The target is a bacterial acylphosphatase, a small enzyme that hydrolyzes acyl phosphates. Its sequence is: MVARHIIFSGTVQGVGFRFTAHRMAARHQLTGYVRNLSDGTVEMLAQGSAGDIEDCIRDIQQSLIGHIREIKTEEAPPNPRYADFRITF

The site is a largely helical surface bordered by loops, mixing arginines and aspartates with aromatic side chains. The binder is an antibody Fv, and the variants ranked here descend from this design: VH: QVQLVQSGAEVKKPGASVKVSCKASGYTFLQYTINWMRQAPGQGLEWMGWIIPVDDMETYADKFQGRVTFTLDTSISTAYMELSRLRSDDTAVYYCARDSGRGLALAYWGQGTLVTVSS VL: DVVMTQSPLSLPVTLGQPASISCRSSQSYPTSQGSRNLHWYLQKPGQSPQLLIYLVSKRASGVPDRFSGSGSGTDFTLKISRVEAEDVGVYYCMQAGLDPDTFGQGTKLEIK

The predicted pose of the binder on its target:
Amino acid sequence: MVARHIIFSGTVQGVGFRFTAHRMAARHQLTGYVRNLSDGTVEMLAQGSAGDIEDCIRDIQQSLIGHIREIKTEEAPPNPRYADFRITF
Amino acid sequence: QVQLVQSGAEVKKPGASVKVSCKASGYTFLQYTINWMRQAPGQGLEWMGWIIPVDDMETYADKFQGRVTFTLDTSISTAYMELSRLRSDDTAVYYCARDSGRGLALAYWGQGTLVTVSS
Amino acid sequence: DVVMTQSPLSLPVTLGQPASISCRSSQSYPTSQGSRNLHWYLQKPGQSPQLLIYLVSKRASGVPDRFSGSGSGTDFTLKISRVEAEDVGVYYCMQAGLDPDTFGQGTKLEIK
Repeated sequence: MVARHIIFSGTVQGVGFRFTAHRMAARHQLTGYVRNLSDGTVEMLAQGSAGDIEDCIRDIQQSLIGHIREIKTEEAPPNPRYADFRITF
Repeated sequence: QVQLVQSGAEVKKPGASVKVSCKASGYTFLQYTINWMRQAPGQGLEWMGWIIPVDDMETYADKFQGRVTFTLDTSISTAYMELSRLRSDDTAVYYCARDSGRGLALAYWGQGTLVTVSS
Repeated sequence: DVVMTQSPLSLPVTLGQPASISCRSSQSYPTSQGSRNLHWYLQKPGQSPQLLIYLVSKRASGVPDRFSGSGSGTDFTLKISRVEAEDVGVYYCMQAGLDPDTFGQGTKLEIK
């Protein structure tokens, strides 16, 4: 189990991004959260296998073709307190 | 404890509309989806679609596209399902359910609302 | 749409004996995790469905350990090691790995 902190940039707010991320992350058995940031980006914390996180990001990109300009990913320490995947604020 | 409490049974004529409510309590309403299912008498469960409160986004099963509308009133933590142009084969118990945040499993269900469509 | 086929549709069982219910999807899932979005519900007579098993094999809160789930790919199984009177009802599998979410047709478990 690994954790990754992901920032999506582009036309990513107001386009159903958090809905898409919630659904895709739940399907990949990831835990963590997704939220809008005040700078217009979307933040996702995703925990699971590295392959599942990568597949989830790919699924989000395919669902939101043309909206994502940049994806920045960093390793994060796993936090077992995330027991599900939810939208936060 | 999470609870979903639905509105009472309804009797409708063909061609009418029905609006079923689902009041949620015991959790933060905006964080999870509300799914709608129905079950005709003696039949299995049928998924109708879902709505996510935060983005005001909804998905409808193809069978119901154009006849069903999901809405929310977040001030009272309540979801609504409206089905229009009712037919006799829309007679069913309608359920709302909240996902668990794990694999889209439906962890919490309302008590069901019987809608009877008869001439 | 993914069609979920349950077998058997009617399952008379003697109290204290094991029971097994099969659920098969009509297609494989495009992602490695898609097949893991398989859940089981129990609808007792006169009640709403309740989550029994989620993510193939995980028991929901309060579900006794005599219930177990297994499977992979397109083939999934729910087992009850020793059937009790309270286990009577209709069991549904549900896949959530591809849109739209779909249920199996149900398996009615009865005490004979």

All structures and binding effects are computed rather than measured, so they may be mistaken. Binder residues carry a VH or VL label, and unlabeled residues belong to the target. Numbering runs sequentially along each chain and follows no antibody scheme. Each step makes one or more substitutions in the best design so far, called the reference, and is judged against it.

Step 1, VL L98E, is predicted to have essentially no effect on binding. This CDR-L3 leucine only grazes target R27, and the glutamate does the same. An acid near an arginine might look attractive, but no salt bridge forms. The starting design remains the reference.

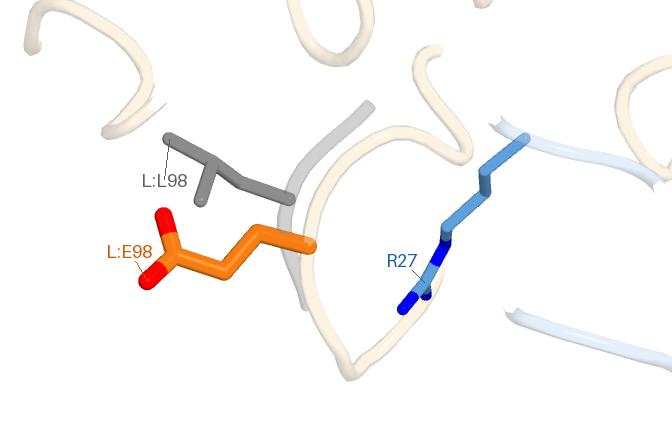
VL L98E beside target R27, with the old side chain in gray, the new one in orange and target residues in blue. Each close-up shows one of several predicted models, with close polar atoms joined by dashes; some don't hold up in repeat predictions, and the text doesn't count them.

In step 2, the model says VH Q31E + VH D55E weakens the interface. In CDR-H1, VH Q31 rests against R86 and hydrogen-bonds to the I87 backbone. In CDR-H2, VH D55 forms a salt bridge with R18 and hydrogen-bonds to the backbone of R18 and F19. The variant cannot be placed reliably on the target, so its contacts are unknown and neither substitution can be singled out. Both are dropped.

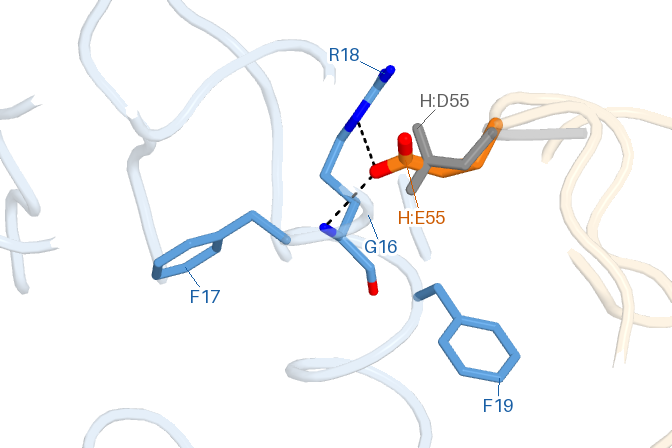
VH D55E with target G16, F17, R18 and F19.

Step 3, VL G34R, strengthens predicted binding to the target. The CDR-L1 glycine has no lasting contact, whereas the arginine lies against R27 and H28 and forms a salt bridge with D59. Nearby, VL T31 gains a hydrogen bond to H28 and contact with target D55. These additions seem to outweigh both the like charge of R27 and some lost packing at F19 and Q29. This variant becomes the reference.

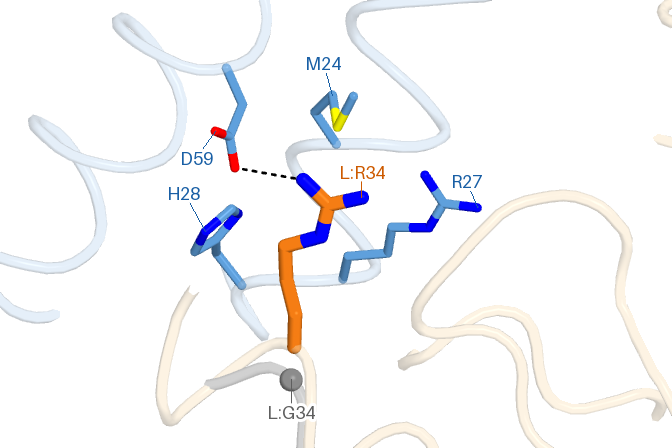
VL G34R among target M24, R27, H28 and D59.

Step 4 takes VH Q31E alone: predicted binding stays about where it is. In this reference the glutamine packs against R86, while the glutamate only brushes H22, R86 and I87. That packing appears cheap to lose, which casts suspicion on VH D55E in step 2, although the reference has changed since then. The glutamine stays.

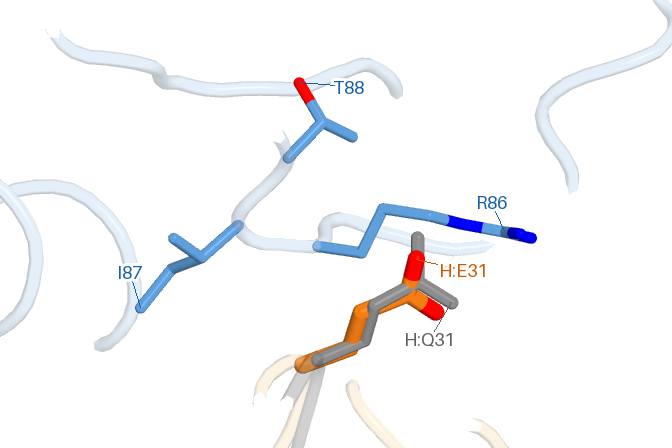
VH Q31E near target R86, I87 and T88.

In step 5, the VH L104Q variant is predicted to engage the target less strongly than the reference does. This CDR-H3 leucine sits against R23, A26 and R27 on a target helix. Glutamine keeps the first two but loses R27, and VL T31 slips away from target D55. Alanine and the hydrocarbon stems of arginines can make a fairly greasy patch, which probably suits leucine better than a polar amide. Leucine is retained.

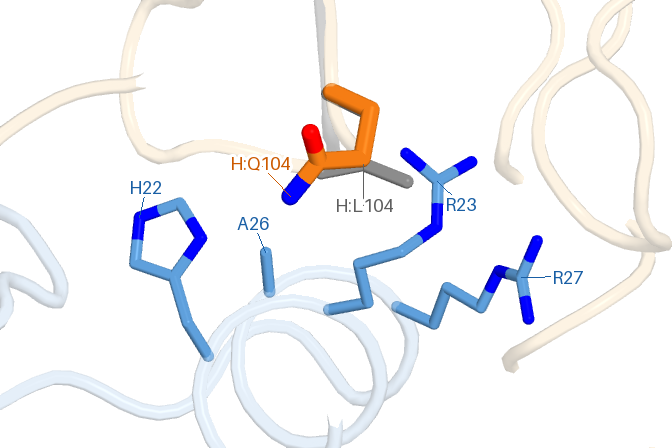
VH L104Q against target H22, R23, A26 and R27.

Step 6 is VL R34K + VL R36Y, and in silico its affinity declines. Lysine keeps the positive charge of VL R34 but holds neither the D59 salt bridge nor the packing on R27 and H28. VL position 36 only skims Q29 with either side chain, and neighboring CDR-L1 contacts reshuffle. Losing arginine's reach and broad, flat tip is a plausible cause, though the pair does not isolate it. The reference stands.

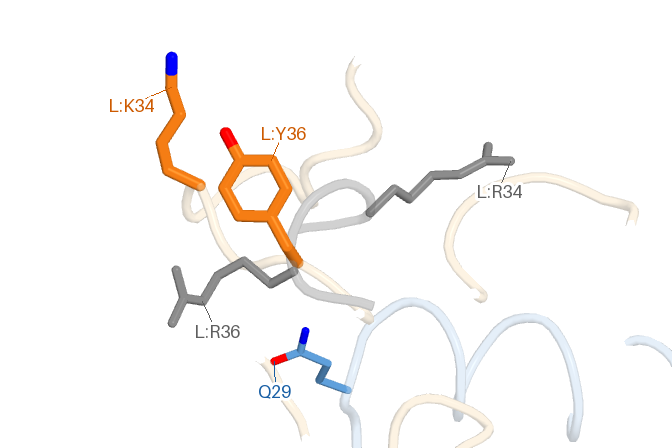
VL R34K + VL R36Y near target Q29, with the old binder overlaid on the new pose.

Step 7, VH I52A, improves predicted binding. The CDR-H2 isoleucine touches F19 and I87, and alanine keeps only F19. In exchange, VH T33 comes into contact with F19, and VH R102 hydrogen-bonds to the A83 backbone. A smaller side chain may let the surrounding loops settle more comfortably against the target, even as it gives up a contact of its own. The alanine is carried forward.

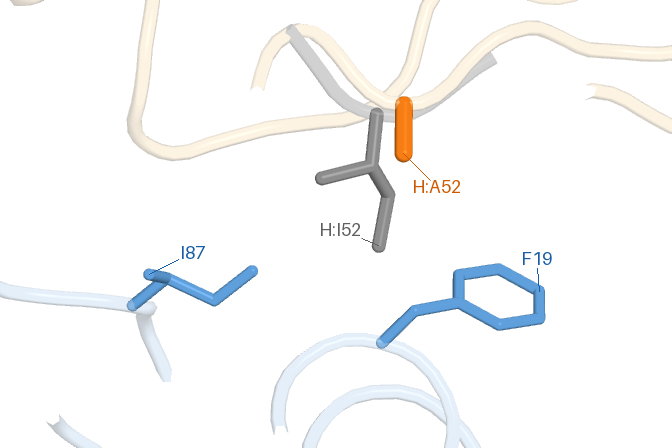
VH I52A with target F19 and I87.

For step 8, the model says VH R102F + VH L104I leaves the interface about as strong as before. In CDR-H3, phenylalanine preserves the arginine's packing on D84 but loses the hydrogen bond to A83, and the backbone bond from VH G101 to F85 also goes. Isoleucine covers R23, A26 and R27 just as leucine does, consistent with a hydrophobic preference there. Neither substitution is adopted.

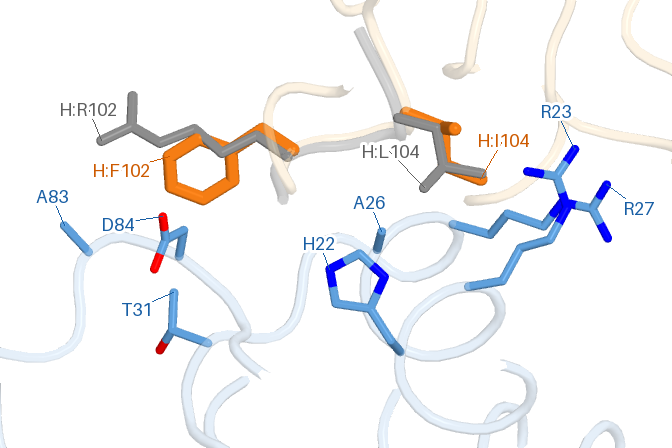
VH R102F + VH L104I with target residues including R23, A26, R27, A83 and D84.

Step 9, VH Y32R + VH G101Y, is predicted to strengthen binding to the target. In CDR-H1, VH Y32 hydrogen-bonds to D84 and lies against D84 and R86. Its replacement turns to H22, both packing on it and hydrogen-bonding to it. Meanwhile, the new tyrosine in CDR-H3 takes up contact with D84, in place of the glycine's backbone bond to F85.

The neighbors respond too. VH Q31 gains a backbone hydrogen bond to H22 and packing on I87, and VL R34 reaches M24, while VH V54 loses F89 and VH R102 loses A83. The benefit may come from engaging H22 while keeping D84 covered, but the credit belongs to the pair. Both enter the reference.

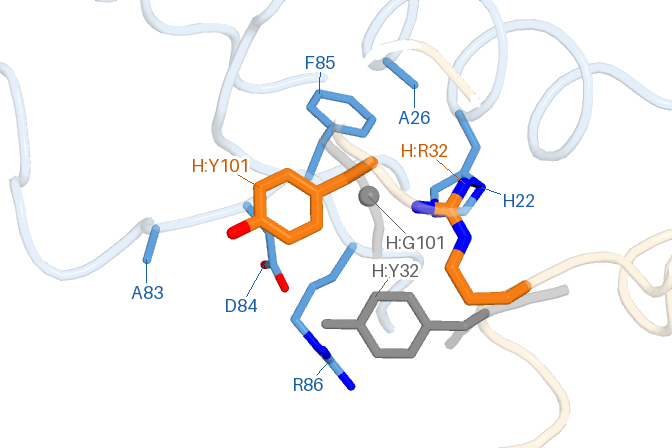
VH Y32R + VH G101Y with target H22, A26, A83, D84, F85 and R86.

Step 10 brings VH D99P + VH G103L: predicted binding goes down sharply. VH G103 makes a backbone-to-backbone hydrogen bond with A26, which leucine reduces to a glancing touch. Proline loses the faint contact of VH D99 with R23, and VH Q31 loosens at H22 and I87. Either substitution could distort CDR-H3, since proline restricts the backbone and glycine allows shapes that leucine disfavors. Both are discarded.

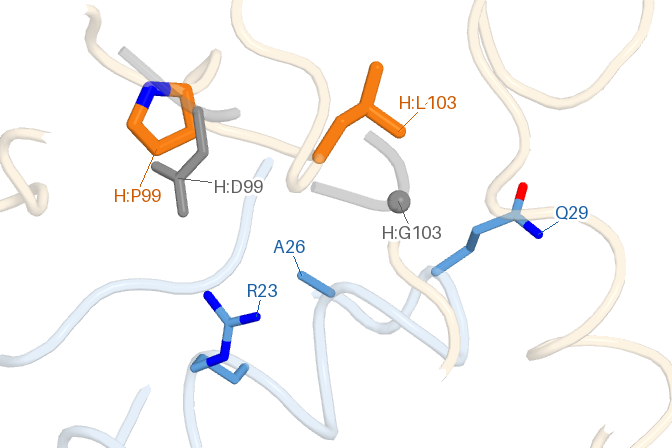
VH D99P + VH G103L near target R23, A26 and Q29.

In step 11, VH Q31E + VH D55E returns on the current reference, and the variant is predicted to engage the target less strongly. VH E31 forms a salt bridge with R86 but gives up the hydrogen bonds to H22 and I87. VH E55 keeps the R18 salt bridge, while its backbone partners shift from R18 and F19 to G16, F17 and R18. The shorter aspartate may fit the start of this helix better, though either substitution could contribute. The reference is unchanged.

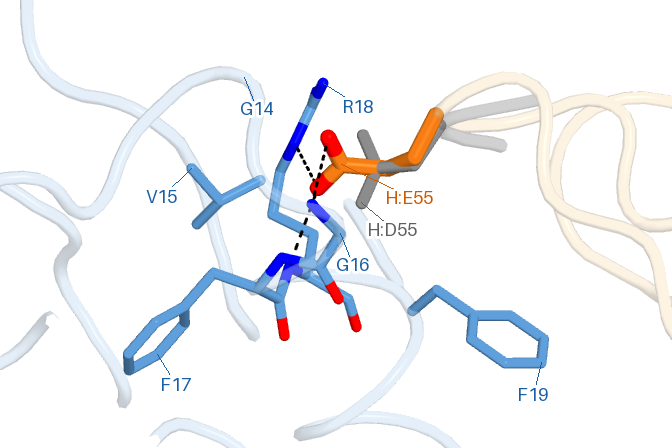
VH D55E beside the target stretch from G14 to F19.

Step 12 is VH S100A + VL D99N, whose computed affinity falls below that of the reference. In CDR-L3, VL D99 forms salt bridges with both R23 and R27, whereas neutral asparagine manages only a hydrogen bond to R27. The alanine loses the serine's light touch on A26. Lost charge pairing is the likelier explanation, although VH Q31 and VH V54 also shed contacts. The pair is set aside.

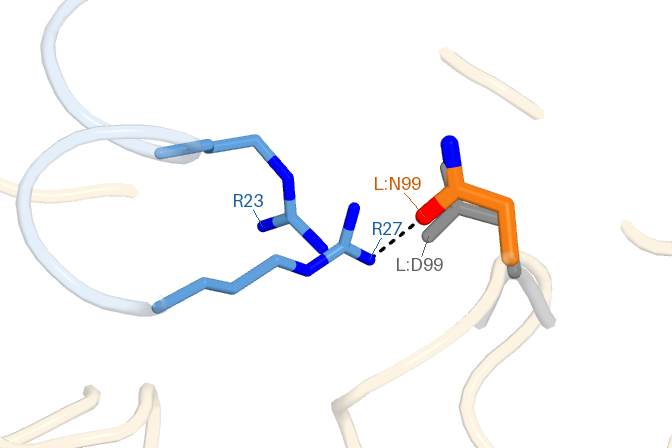
VL D99N with target R23 and R27.

Step 13, VH L104G + VL Q33S, greatly weakens predicted binding. Glycine leaves the leucine's patch on R23, A26 and R27 unattended. In CDR-L1, serine loses the glutamine's hold on D52, though it stays against H28 and hydrogen-bonds to H28 and Q29. VH Q31 loses much of its grip as well. The missing leucine fits the lesson of step 5, but its share of the damage is uncertain. Neither substitution is kept.

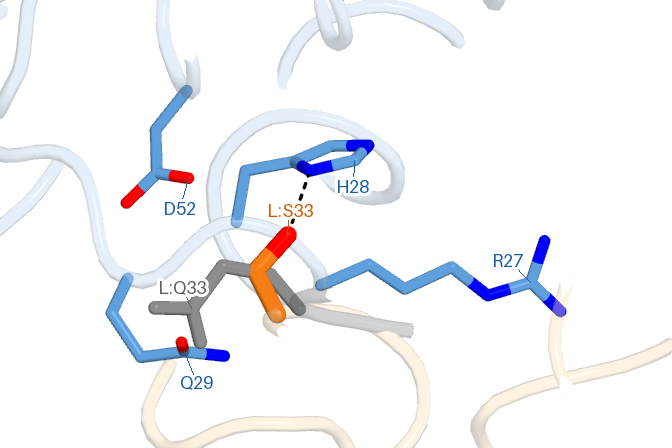
VL Q33S among target R27, H28, Q29 and D52.

In step 14, the model says VH Q31F weakens the interface severely. The glutamine now hydrogen-bonds with H22 and I87 and packs against R86 and I87. Phenylalanine trades all of this for contact with F89, and VH R32 loses its own hydrogen bond to H22. Since similarly sized glutamate is tolerated in step 4, on an earlier reference, the trouble may be a bulky nonpolar ring in a polar setting. Glutamine remains.

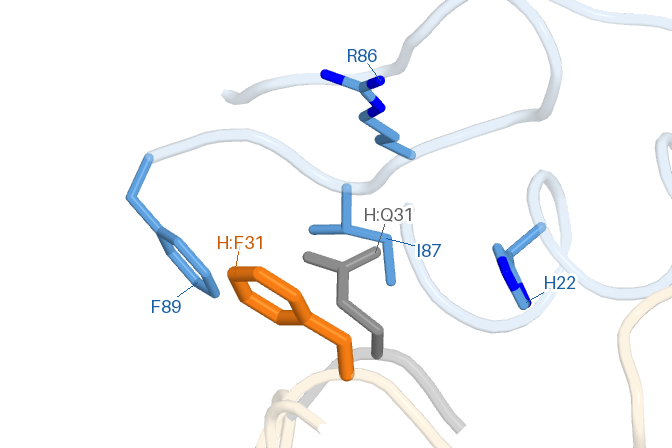
VH Q31F with target H22, R86, I87 and F89.

Step 15, VH W50L + VL G97L, is expected to weaken binding to the target. The CDR-H2 tryptophan spans F19 and R23, while leucine reaches only F19. In CDR-L3, a passing contact with R27 becomes a backbone hydrogen bond, but CDR-L1 loses packing on target M24, D52 and D55. The cost could come from removing the broad ring, from crowding the VL loops, or from both. The reference holds.

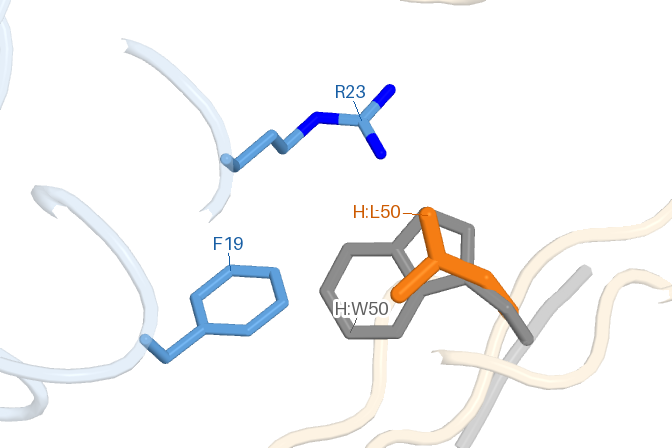
VH W50L against target F19 and R23.

Step 16 makes VH Y101F: modelled binding stays put. Both rings pack on D84, and no other contact changes. The tyrosine hydroxyl therefore seems to add little at this CDR-H3 position. With no clear gain from the swap, tyrosine stays in the reference.

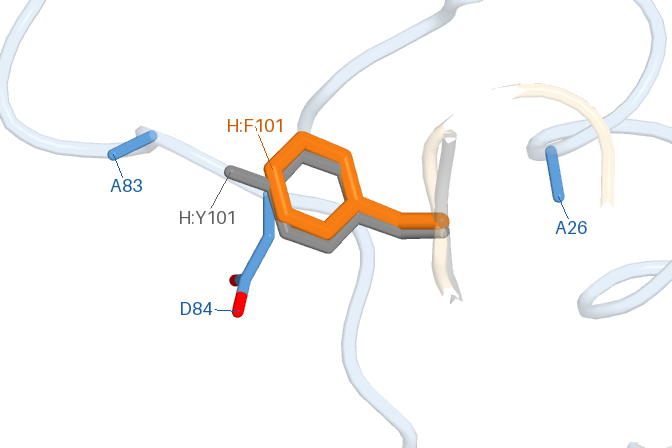
VH Y101F near target A26, A83 and D84.

In step 17, the VL D99Y variant is predicted to hold the target less strongly than the reference does. Tyrosine gives up the salt bridges to R23 and R27 and hardly reaches R27 at all. This substitution stands alone, so it supports the reading of step 12: the two arginines seem to favor a negative charge, which neither an amide nor a ring supplies. Aspartate is kept.

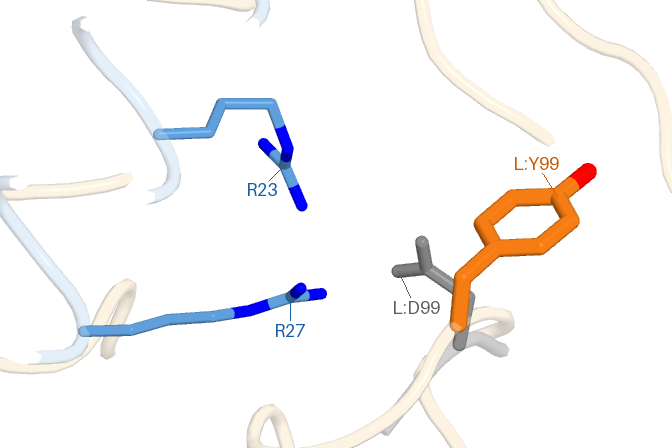
VL D99Y with target R23 and R27.

Step 18 is VH A52L + VH G103A, and in silico its affinity drops far below that of the reference. Leucine touches F19, as the alanine does, while restoring bulk where trimming helps in step 7. At VH position 103, alanine loses the backbone bond to A26. VH Q31 again loosens at H22 and I87. Both variants that replace VH G103 fare very poorly, which suggests the glycine matters, but each carries a second substitution. This pair is dropped.

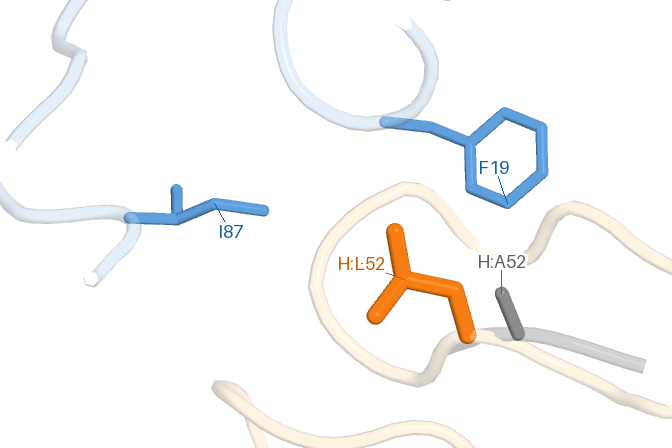
VH A52L with target F19 and I87.

The best design overall is the reference set in step 9, carrying VH Y32R + VH I52A + VH G101Y + VL G34R. It is predicted to bind far better than the starting design, and its interface is modelled with confidence. Its sequence is: VH: QVQLVQSGAEVKKPGASVKVSCKASGYTFLQRTINWMRQAPGQGLEWMGWIAPVDDMETYADKFQGRVTFTLDTSISTAYMELSRLRSDDTAVYYCARDSYRGLALAYWGQGTLVTVSS VL: DVVMTQSPLSLPVTLGQPASISCRSSQSYPTSQRSRNLHWYLQKPGQSPQLLIYLVSKRASGVPDRFSGSGSGTDFTLKISRVEAEDVGVYYCMQAGLDPDTFGQGTKLEIK

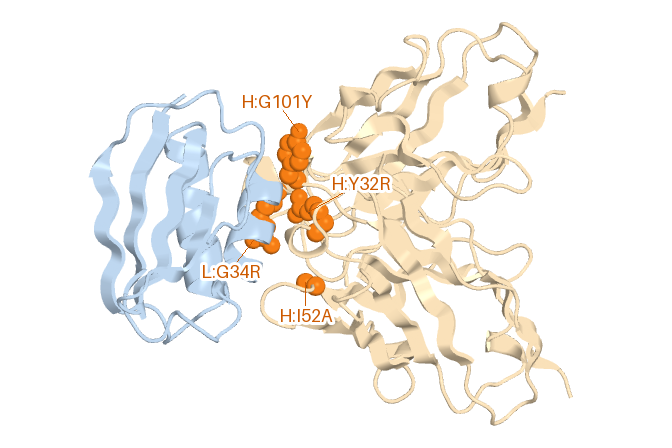
The whole final complex, with the target in pale blue, the binder in pale orange and the side chains that differ from the start as orange spheres.

Around the target's R23, A26 and R27, the predictions favor charge pairing alongside hydrophobic cover. That means an acid at VL 99, a leucine or similar side chain at VH 104, and probably glycine at VH 103 to bring the two backbones together. Next door, they favor arginine at VL 34, long enough to lie across R27 and H28 and pair with D59.

Around R18 and F19, they favor a small residue at VH 52 and, on the evidence of paired substitutions, tryptophan at VH 50 and aspartate at VH 55. Toward H22 and the loop from D84 to I87, the preferred arrangement is glutamine at VH 31, with arginine at VH 32 accompanied by an aromatic ring at VH 101, either tyrosine or phenylalanine.

The predictions argue against neutralizing VL 99, putting a polar side chain or none at VH 104, and placing a bulky ring at VH 31. More tentatively, they also disfavor lysine at VL 34, a longer acid at VH 55 and added bulk at VH 52 or VH 103.